# Refining a nanobody against a Rhodobacterales toxin

The starting design was a nanobody (VHH) modelled against the helices and an adjoining strand of a toxin from Rhodobacterales.

Target sequence: MKDLRLSDRAQSDMAEIWTYSFETFGAVQAERYIRDIHSVFIALCTGSARWHPADDLRQGYRRARVGSHFVFFVETGDAVEVVRVLHQRMDAGRWV

Starting nanobody: EVQLVESGGGLVQAGGSLRLSCVASGITIGIGLYAWYRQPPGNERDWVATIGFSFTLYADSVKGRFTVSRDNAKNTLYLQMNSLEPEDTATYYCWDYGNKIWGQGTLVTVSS

A model of the two together, with the target as the first chain:
């Protein structure tokens, strides 16, 4: 089991997802979506999540889908480091 | 002014317990989304726990030992830490997703 780390930008991404979801869909749906994202984070740390290489963006980067977002991350010996959590319609090359 | 102030840190022997508090001011914690993070010396901040109004999630390294809770009447979040290990030594921060603010942190040192 690896530790979970979020970059400062990923922290802001999560805050923005929360705020948008809360304002648009209300607290119940926003909590469900945040919980879903965290479940993918946990699954990445246990090695049980599906992911795809994202070396075309940066060598060693990977991505995993959750709902309408991609989780971009790197894996080190002792941690999964979430770099960004971006909406699927965003240009990953510009924002990662 | 929105602030989060952590307290309750200190020096404790391995196997011991501490309860951290995060007192919010300038906001009501209500139905918000909050987290505890910790930063070991010389390292990045690691996620510890997330608390919403109807759910909690824990990092595997603390599951079964740590419990996050809230007391809305006191506008306070808590992190109860049991069975502490030297690897739990860190500065602990609370985070408010809605307002994008960190607390100032409280130091926990676990001696072997």

All structures and binding effects described here were computed, not measured. Residues are numbered sequentially along each chain, not by an antibody scheme.

In the binder's CDR1, Ile31 rested on target Phe22, and Leu33 on target Trp18 and Ile34. CDR2 followed a helix, with Phe53 and Ser54 hydrogen-bonding to target Glu31, and Thr50 to target His38. In CDR3, Tyr97 lay against target Met14, Ala15 and Trp18, while Lys100 formed a salt bridge with target Glu16.

The framework took part too. Its Tyr37 hydrogen-bonded to target Gln11, Asp46 paired with target Arg5, and Trp47 made a backbone hydrogen bond with target Leu4.

Each candidate was built on, and compared with, the best design so far, called the incumbent.

## G98V

Our model suggested that G98V hindered recognition of the target. Gly98 in CDR3 had only grazed target Trp18 and Thr19. Valine packed against Trp18, and binder Asp46 gained contact with target Asp3, but binder Tyr97 lost its own contact with Trp18. The new side chain may have displaced a more useful aromatic interaction, and it was not kept.

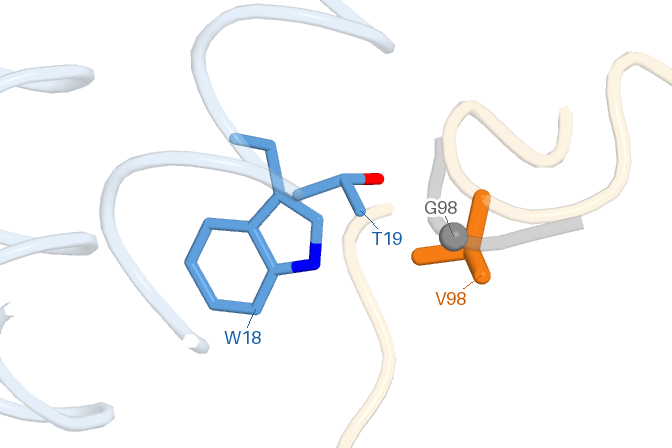
G98V beside target Trp18 and Thr19, with the old residue in gray, the new one in orange and target residues in blue. Throughout, dashed lines are the polar contacts of just the one model drawn; only those that persist from model to model count as bonds in the text.

## G52N/Y58N

Where G52N/Y58N was made, predicted affinity fell steeply. In CDR2, Gly52 had brushed target Glu31, and Tyr58 had made no consistent contact. The candidate could not be placed reliably on the target, so the contacts did not reveal which replacement was responsible.

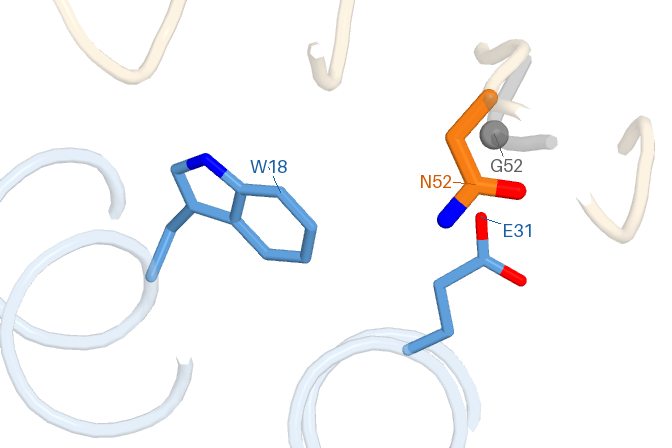
G52N near target Trp18 and Glu31, overlaid on the incumbent's pose.

## L33F/L57M

With L33F/L57M, the binder was expected to bind far less tightly. Binder Leu33 had sat against target Trp18 and Ile34, and binder Leu57 against target Arg35 and His38. Both replacements remained hydrophobic, yet no dependable binding mode emerged, suggesting that shape mattered at one site or both.

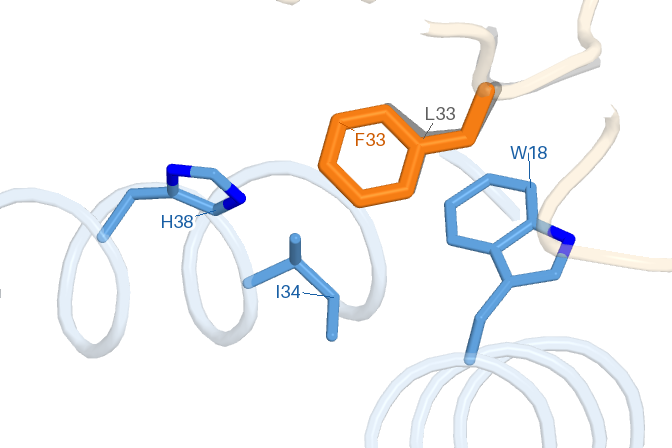
L33F with target Trp18, Ile34 and His38.

## L33I/F55K

Carrying L33I/F55K, the binder formed a modelled interaction much weaker than the incumbent's, and its placement became uncertain. Isoleucine shifted the branch point of binder residue 33, while lysine replaced a ring that had lain on target Glu31 and Arg35. Either the altered shape or a positive charge near that arginine could have been costly.

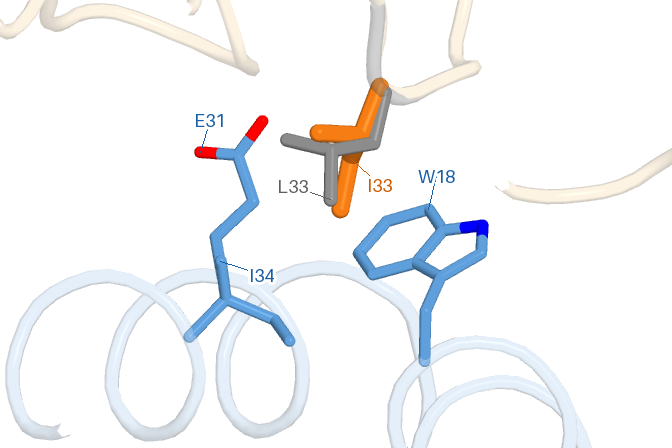
L33I superimposed on the incumbent's pose, with target Trp18, Glu31 and Ile34.

## G32L/F55Y

G32L/F55Y greatly weakened predicted binding. Leucine added bulk where binder Gly32 had skimmed target Trp18, and tyrosine added a hydroxyl to the ring facing target Glu31 and Arg35. Crowding was plausible, but there was no trustworthy complex to confirm it. The starting design remained the incumbent.

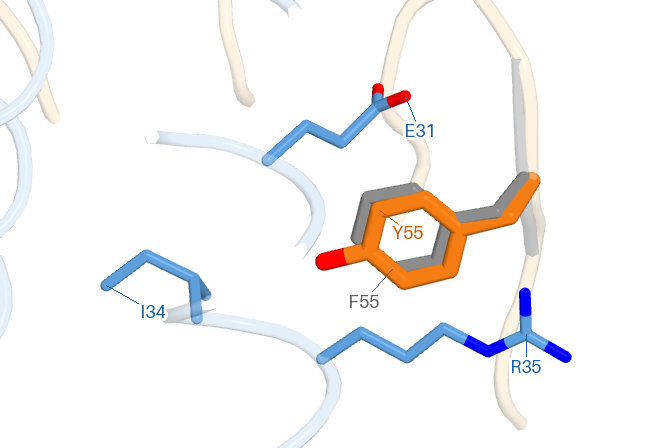
F55Y beside target Glu31, Ile34 and Arg35.

## G32P

The model suggested that G32P enhanced recognition of the target. Glycine's faint touch on target Trp18 gave way to no persistent contact from proline. Elsewhere, however, binder Glu44, Asp46 and Trp95 gained packing against target Arg5, Asp3 and Gln11, respectively. Proline restricts backbone motion, so it may have helped indirectly by holding CDR1 in a suitable shape. G32P was carried forward.

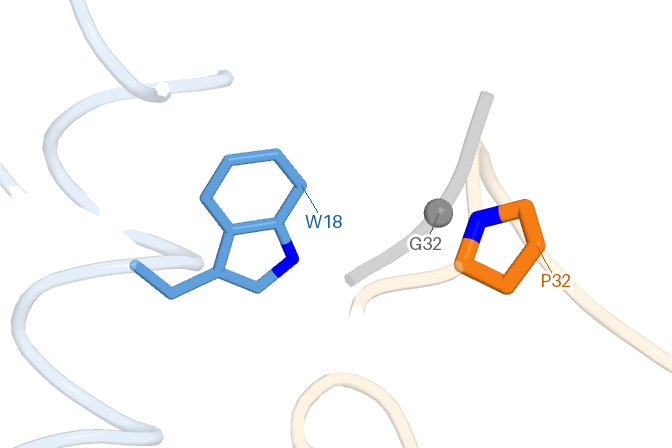
G32P near target Trp18.

## L57I/Y58G

With L57I/Y58G in place, computed affinity climbed. Binder Leu57 had contacted target Arg35 and His38, whereas isoleucine met His38 and Ile42, farther along the helix. Binder residue 58 only grazed target Ile42 before and after, and binder Phe55 gained contact with target Ile34. A better match between hydrophobic surfaces may explain the gain, although neither replacement was tested alone. Both joined the incumbent.

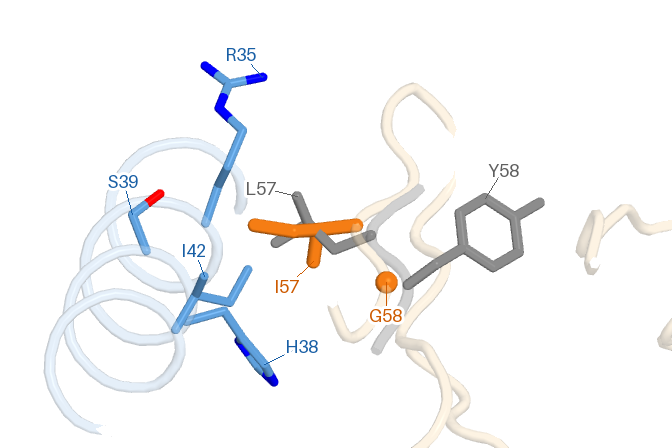
L57I/Y58G with target Arg35, His38, Ser39 and Ile42.

## T50Q/F55L

With T50Q/F55L, the binder was expected to bind much less tightly, and no clear docking arrangement was found. Binder Thr50 had both touched and hydrogen-bonded to target His38, a geometry that the longer glutamine might not reproduce. Leucine also reduced the side chain covering target Glu31, Ile34 and Arg35, and this candidate could not separate the two effects.

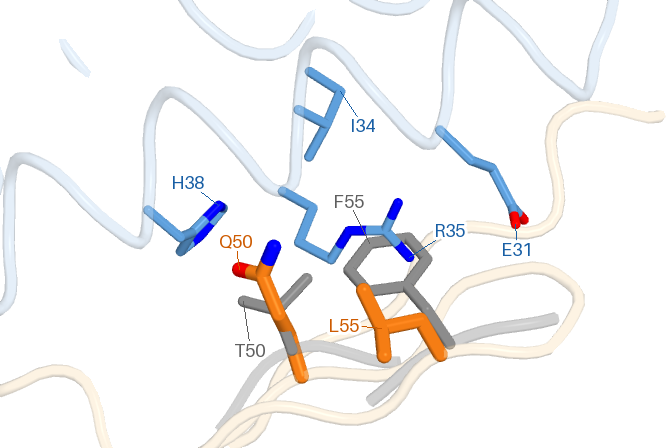
T50Q/F55L laid onto the incumbent's pose, with target Glu31, Ile34, Arg35 and His38.

## T50L/F55E

Carrying T50L/F55E, the binder formed a far weaker predicted interaction than the incumbent did. Leucine removed the hydroxyl facing target His38, and glutamate brought a negative charge toward target Glu31 and the hydrophobic Ile34. Either could have hurt, but the complex was too uncertain to tell.

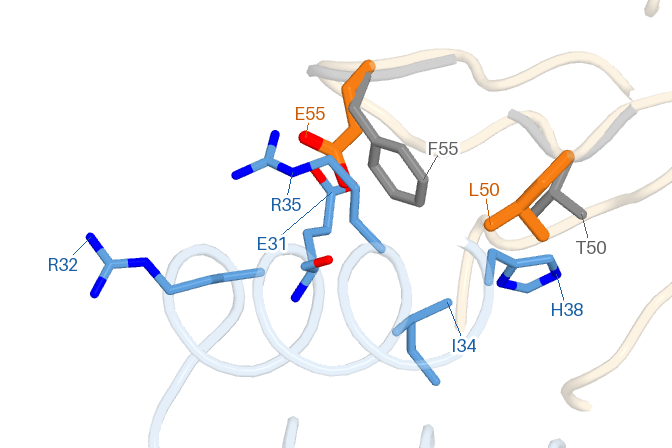
T50L/F55E overlaid on the incumbent's pose, with target Glu31, Arg32, Ile34, Arg35 and His38.

## L33F

L33F alone severely weakened modelled binding and left the binder without a reliable placement. The space against target Trp18 and Ile34 apparently suited leucine but not a larger, rigid ring. A nearby tryptophan does not by itself call for an aromatic partner.

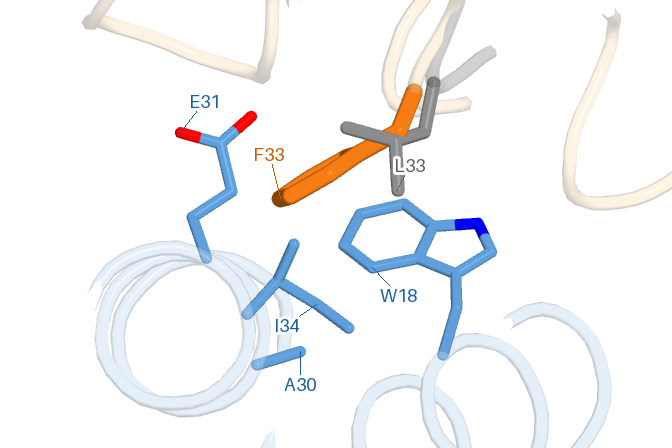
L33F on the incumbent's pose, with target Trp18, Ala30, Glu31 and Ile34.

## F53N/W95N

Our model suggested that F53N/W95N strongly hindered recognition. Binder Asn53 kept the backbone hydrogen bond to target Glu31 but lost the ring's packing on target Ala27 and Glu31. Binder Asn95 gave up tryptophan's contact with target Gln11.

The changes spread further. Binder Ile31 left target Phe22, and binder Lys100 lost both target Ala15 and its salt bridge to target Glu16. A new hydrogen bond from binder Tyr97 to target His38 evidently did not compensate.

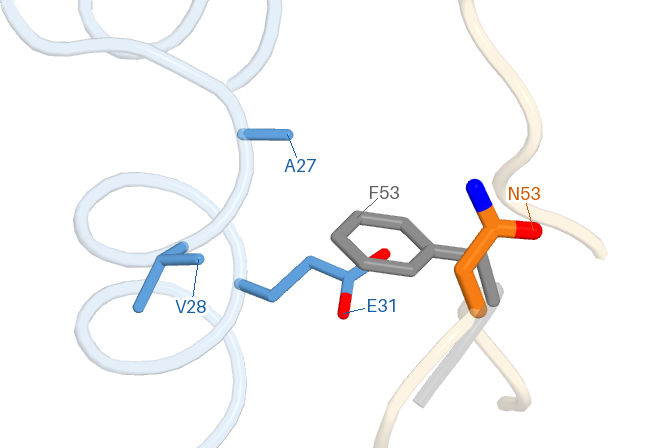
F53N beside target Ala27, Val28 and Glu31.

## F53L

Where F53L was made, predicted affinity was roughly preserved. Leucine lost the packing on target Ala27 and Glu31 while retaining the backbone hydrogen bond to Glu31, which suggested that the ring contributed little overall. With no clear gain, the incumbent kept Phe53.

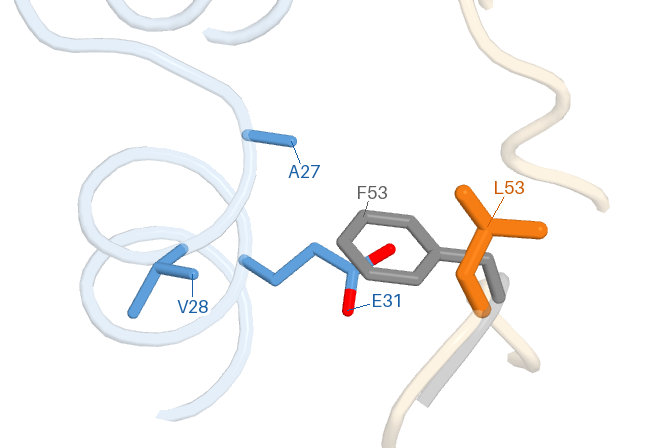
F53L beside target Ala27, Val28 and Glu31.

## T50N/F55N

With T50N/F55N, the binder was expected to bind far less tightly, and its position on the target was unresolved. Asparagine can form hydrogen bonds, but may not have matched threonine's fit against target His38. At binder position 55, it also put a polar amide where a ring had covered target Ile34.

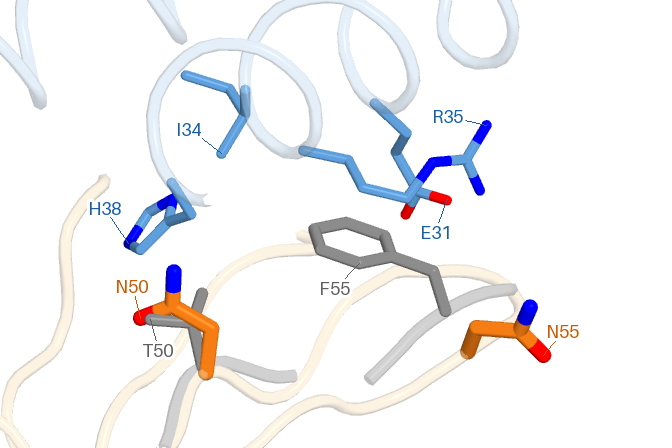
T50N/F55N superimposed on the incumbent's pose, with target Glu31, Ile34, Arg35 and His38.

## F53S/F55L

Carrying F53S/F55L, the binder formed a stronger computed interaction than the incumbent did. Binder Ser53 kept the backbone hydrogen bond to target Glu31 and added one through its side chain. Binder Leu55 preserved the packing on target Glu31, Ile34 and Arg35 and gained a backbone hydrogen bond to Glu31.

A carboxylate can accept several hydrogen bonds, and the smaller side chains may have let CDR2 close around this one. Both replacements were kept. Since Leu55 was acceptable here, T50Q became the likelier cause of the earlier T50Q/F55L loss.

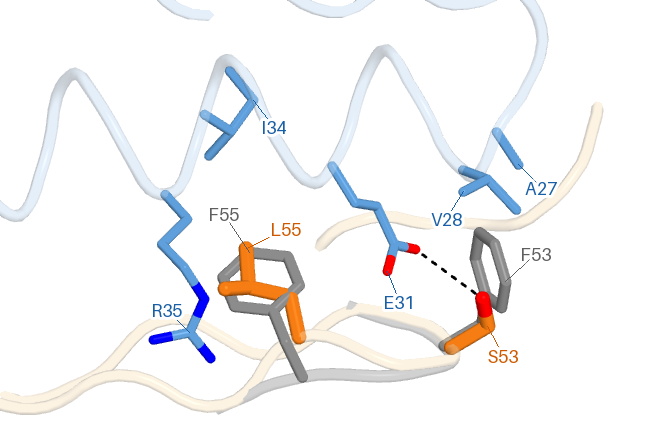
F53S/F55L with target Ala27, Val28, Glu31, Ile34 and Arg35.

## L33I/Y97H

L33I/Y97H sharply weakened predicted binding, and no convincing complex formed. Binder Leu33 and Tyr97 had both leaned on target Trp18, with the tyrosine also covering target Met14 and Ala15. Reshaping one while making the other smaller and more polar may have undone that hydrophobic cluster.

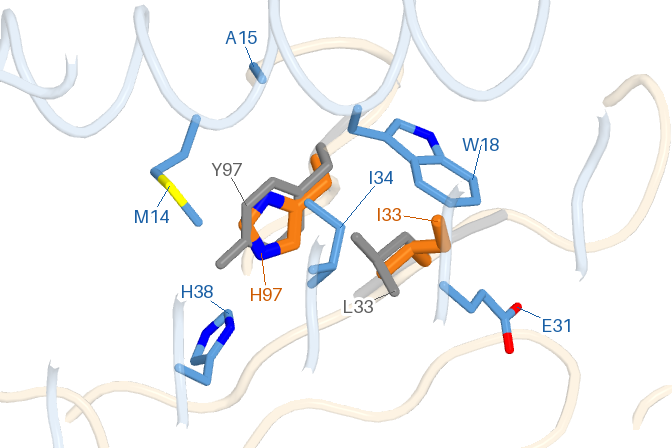
L33I/Y97H laid onto the incumbent's pose, with target Met14, Ala15, Trp18, Glu31, Ile34 and His38.

## G30P/G52P

The model suggested that G30P/G52P greatly hindered recognition. Binder Gly30 and Gly52 had only brushed target Phe22 and Glu31, respectively, yet the candidate had no well-defined binding mode. Such light contacts did not explain the loss. One or both loops may have needed backbone angles that proline cannot adopt.

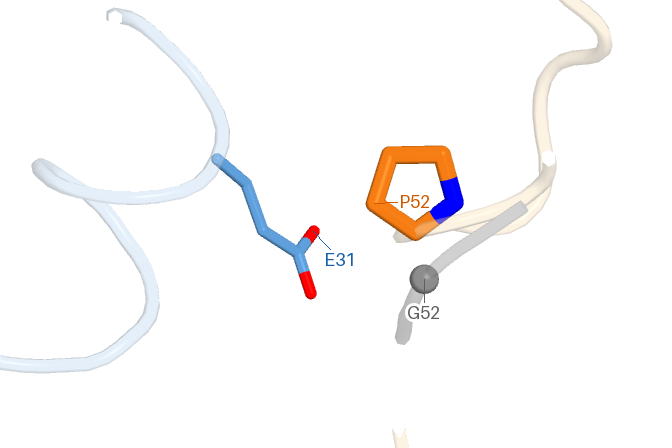
G52P near target Glu31, overlaid on the incumbent's pose.

## L33I

Where L33I was made alone, computed affinity dropped steeply and the binder could not be positioned with confidence. Isoleucine has the same atoms as leucine but branches closer to the backbone, which probably spoiled the fit against target Trp18 and Ile34. The incumbent retained Leu33.

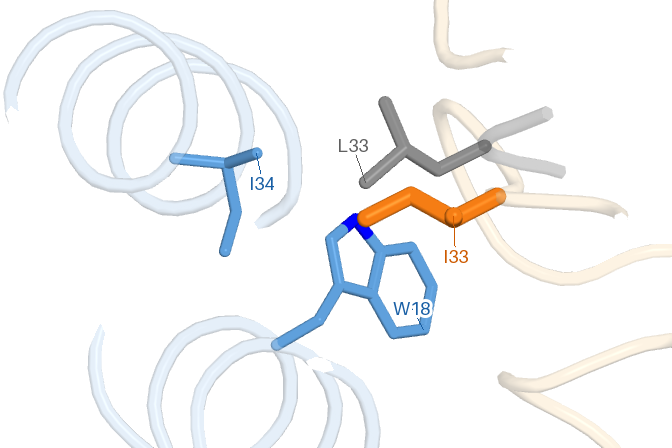
L33I with target Trp18 and Ile34.

## The resulting design: G32P/F53S/F55L/L57I/Y58G

The best design overall carried G32P/F53S/F55L/L57I/Y58G. It was predicted to bind far better than the starting nanobody, through a confidently modelled interface.

Final sequence: EVQLVESGGGLVQAGGSLRLSCVASGITIGIPLYAWYRQPPGNERDWVATIGSSLTIGADSVKGRFTVSRDNAKNTLYLQMNSLEPEDTATYYCWDYGNKIWGQGTLVTVSS

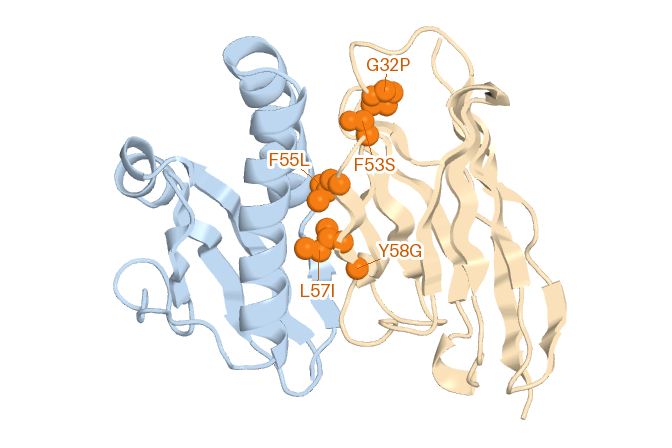
The whole final complex, with the target in pale blue, the binder in pale orange and side chains that differ from the start as orange spheres.

## What this target wants from a binder

The predictions favored leucine at binder position 33, against target Trp18 and Ile34. Along the helix facing CDR2, they favored hydrogen-bond donors around target Glu31, supplied by Ser53, Ser54 and the loop backbone. Hydrophobic packing completed that surface, with binder Leu55 on target Ile34 and Arg35, and binder Ile57, accompanied by Gly58, on target His38 and Ile42. Proline was favored at binder position 32, probably for loop shape.

The favored design also retained Thr50 against target His38 and Tyr97 against target Trp18, although both were only ever replaced alongside other residues. Binder Tyr37, Trp95 and Trp102 surrounded target Gln11, and binder Trp47 paired with target Leu4. Salt bridges from binder Asp46 and Lys100 to target Arg5 and Glu16 were present but never tested directly.

The predictions argued most clearly against phenylalanine or isoleucine at binder position 33 and, less strongly, valine at 98. Paired replacements also gave reason for caution about changing binder Thr50, Gly52 or Trp95, or placing a charged or polar side chain at position 55.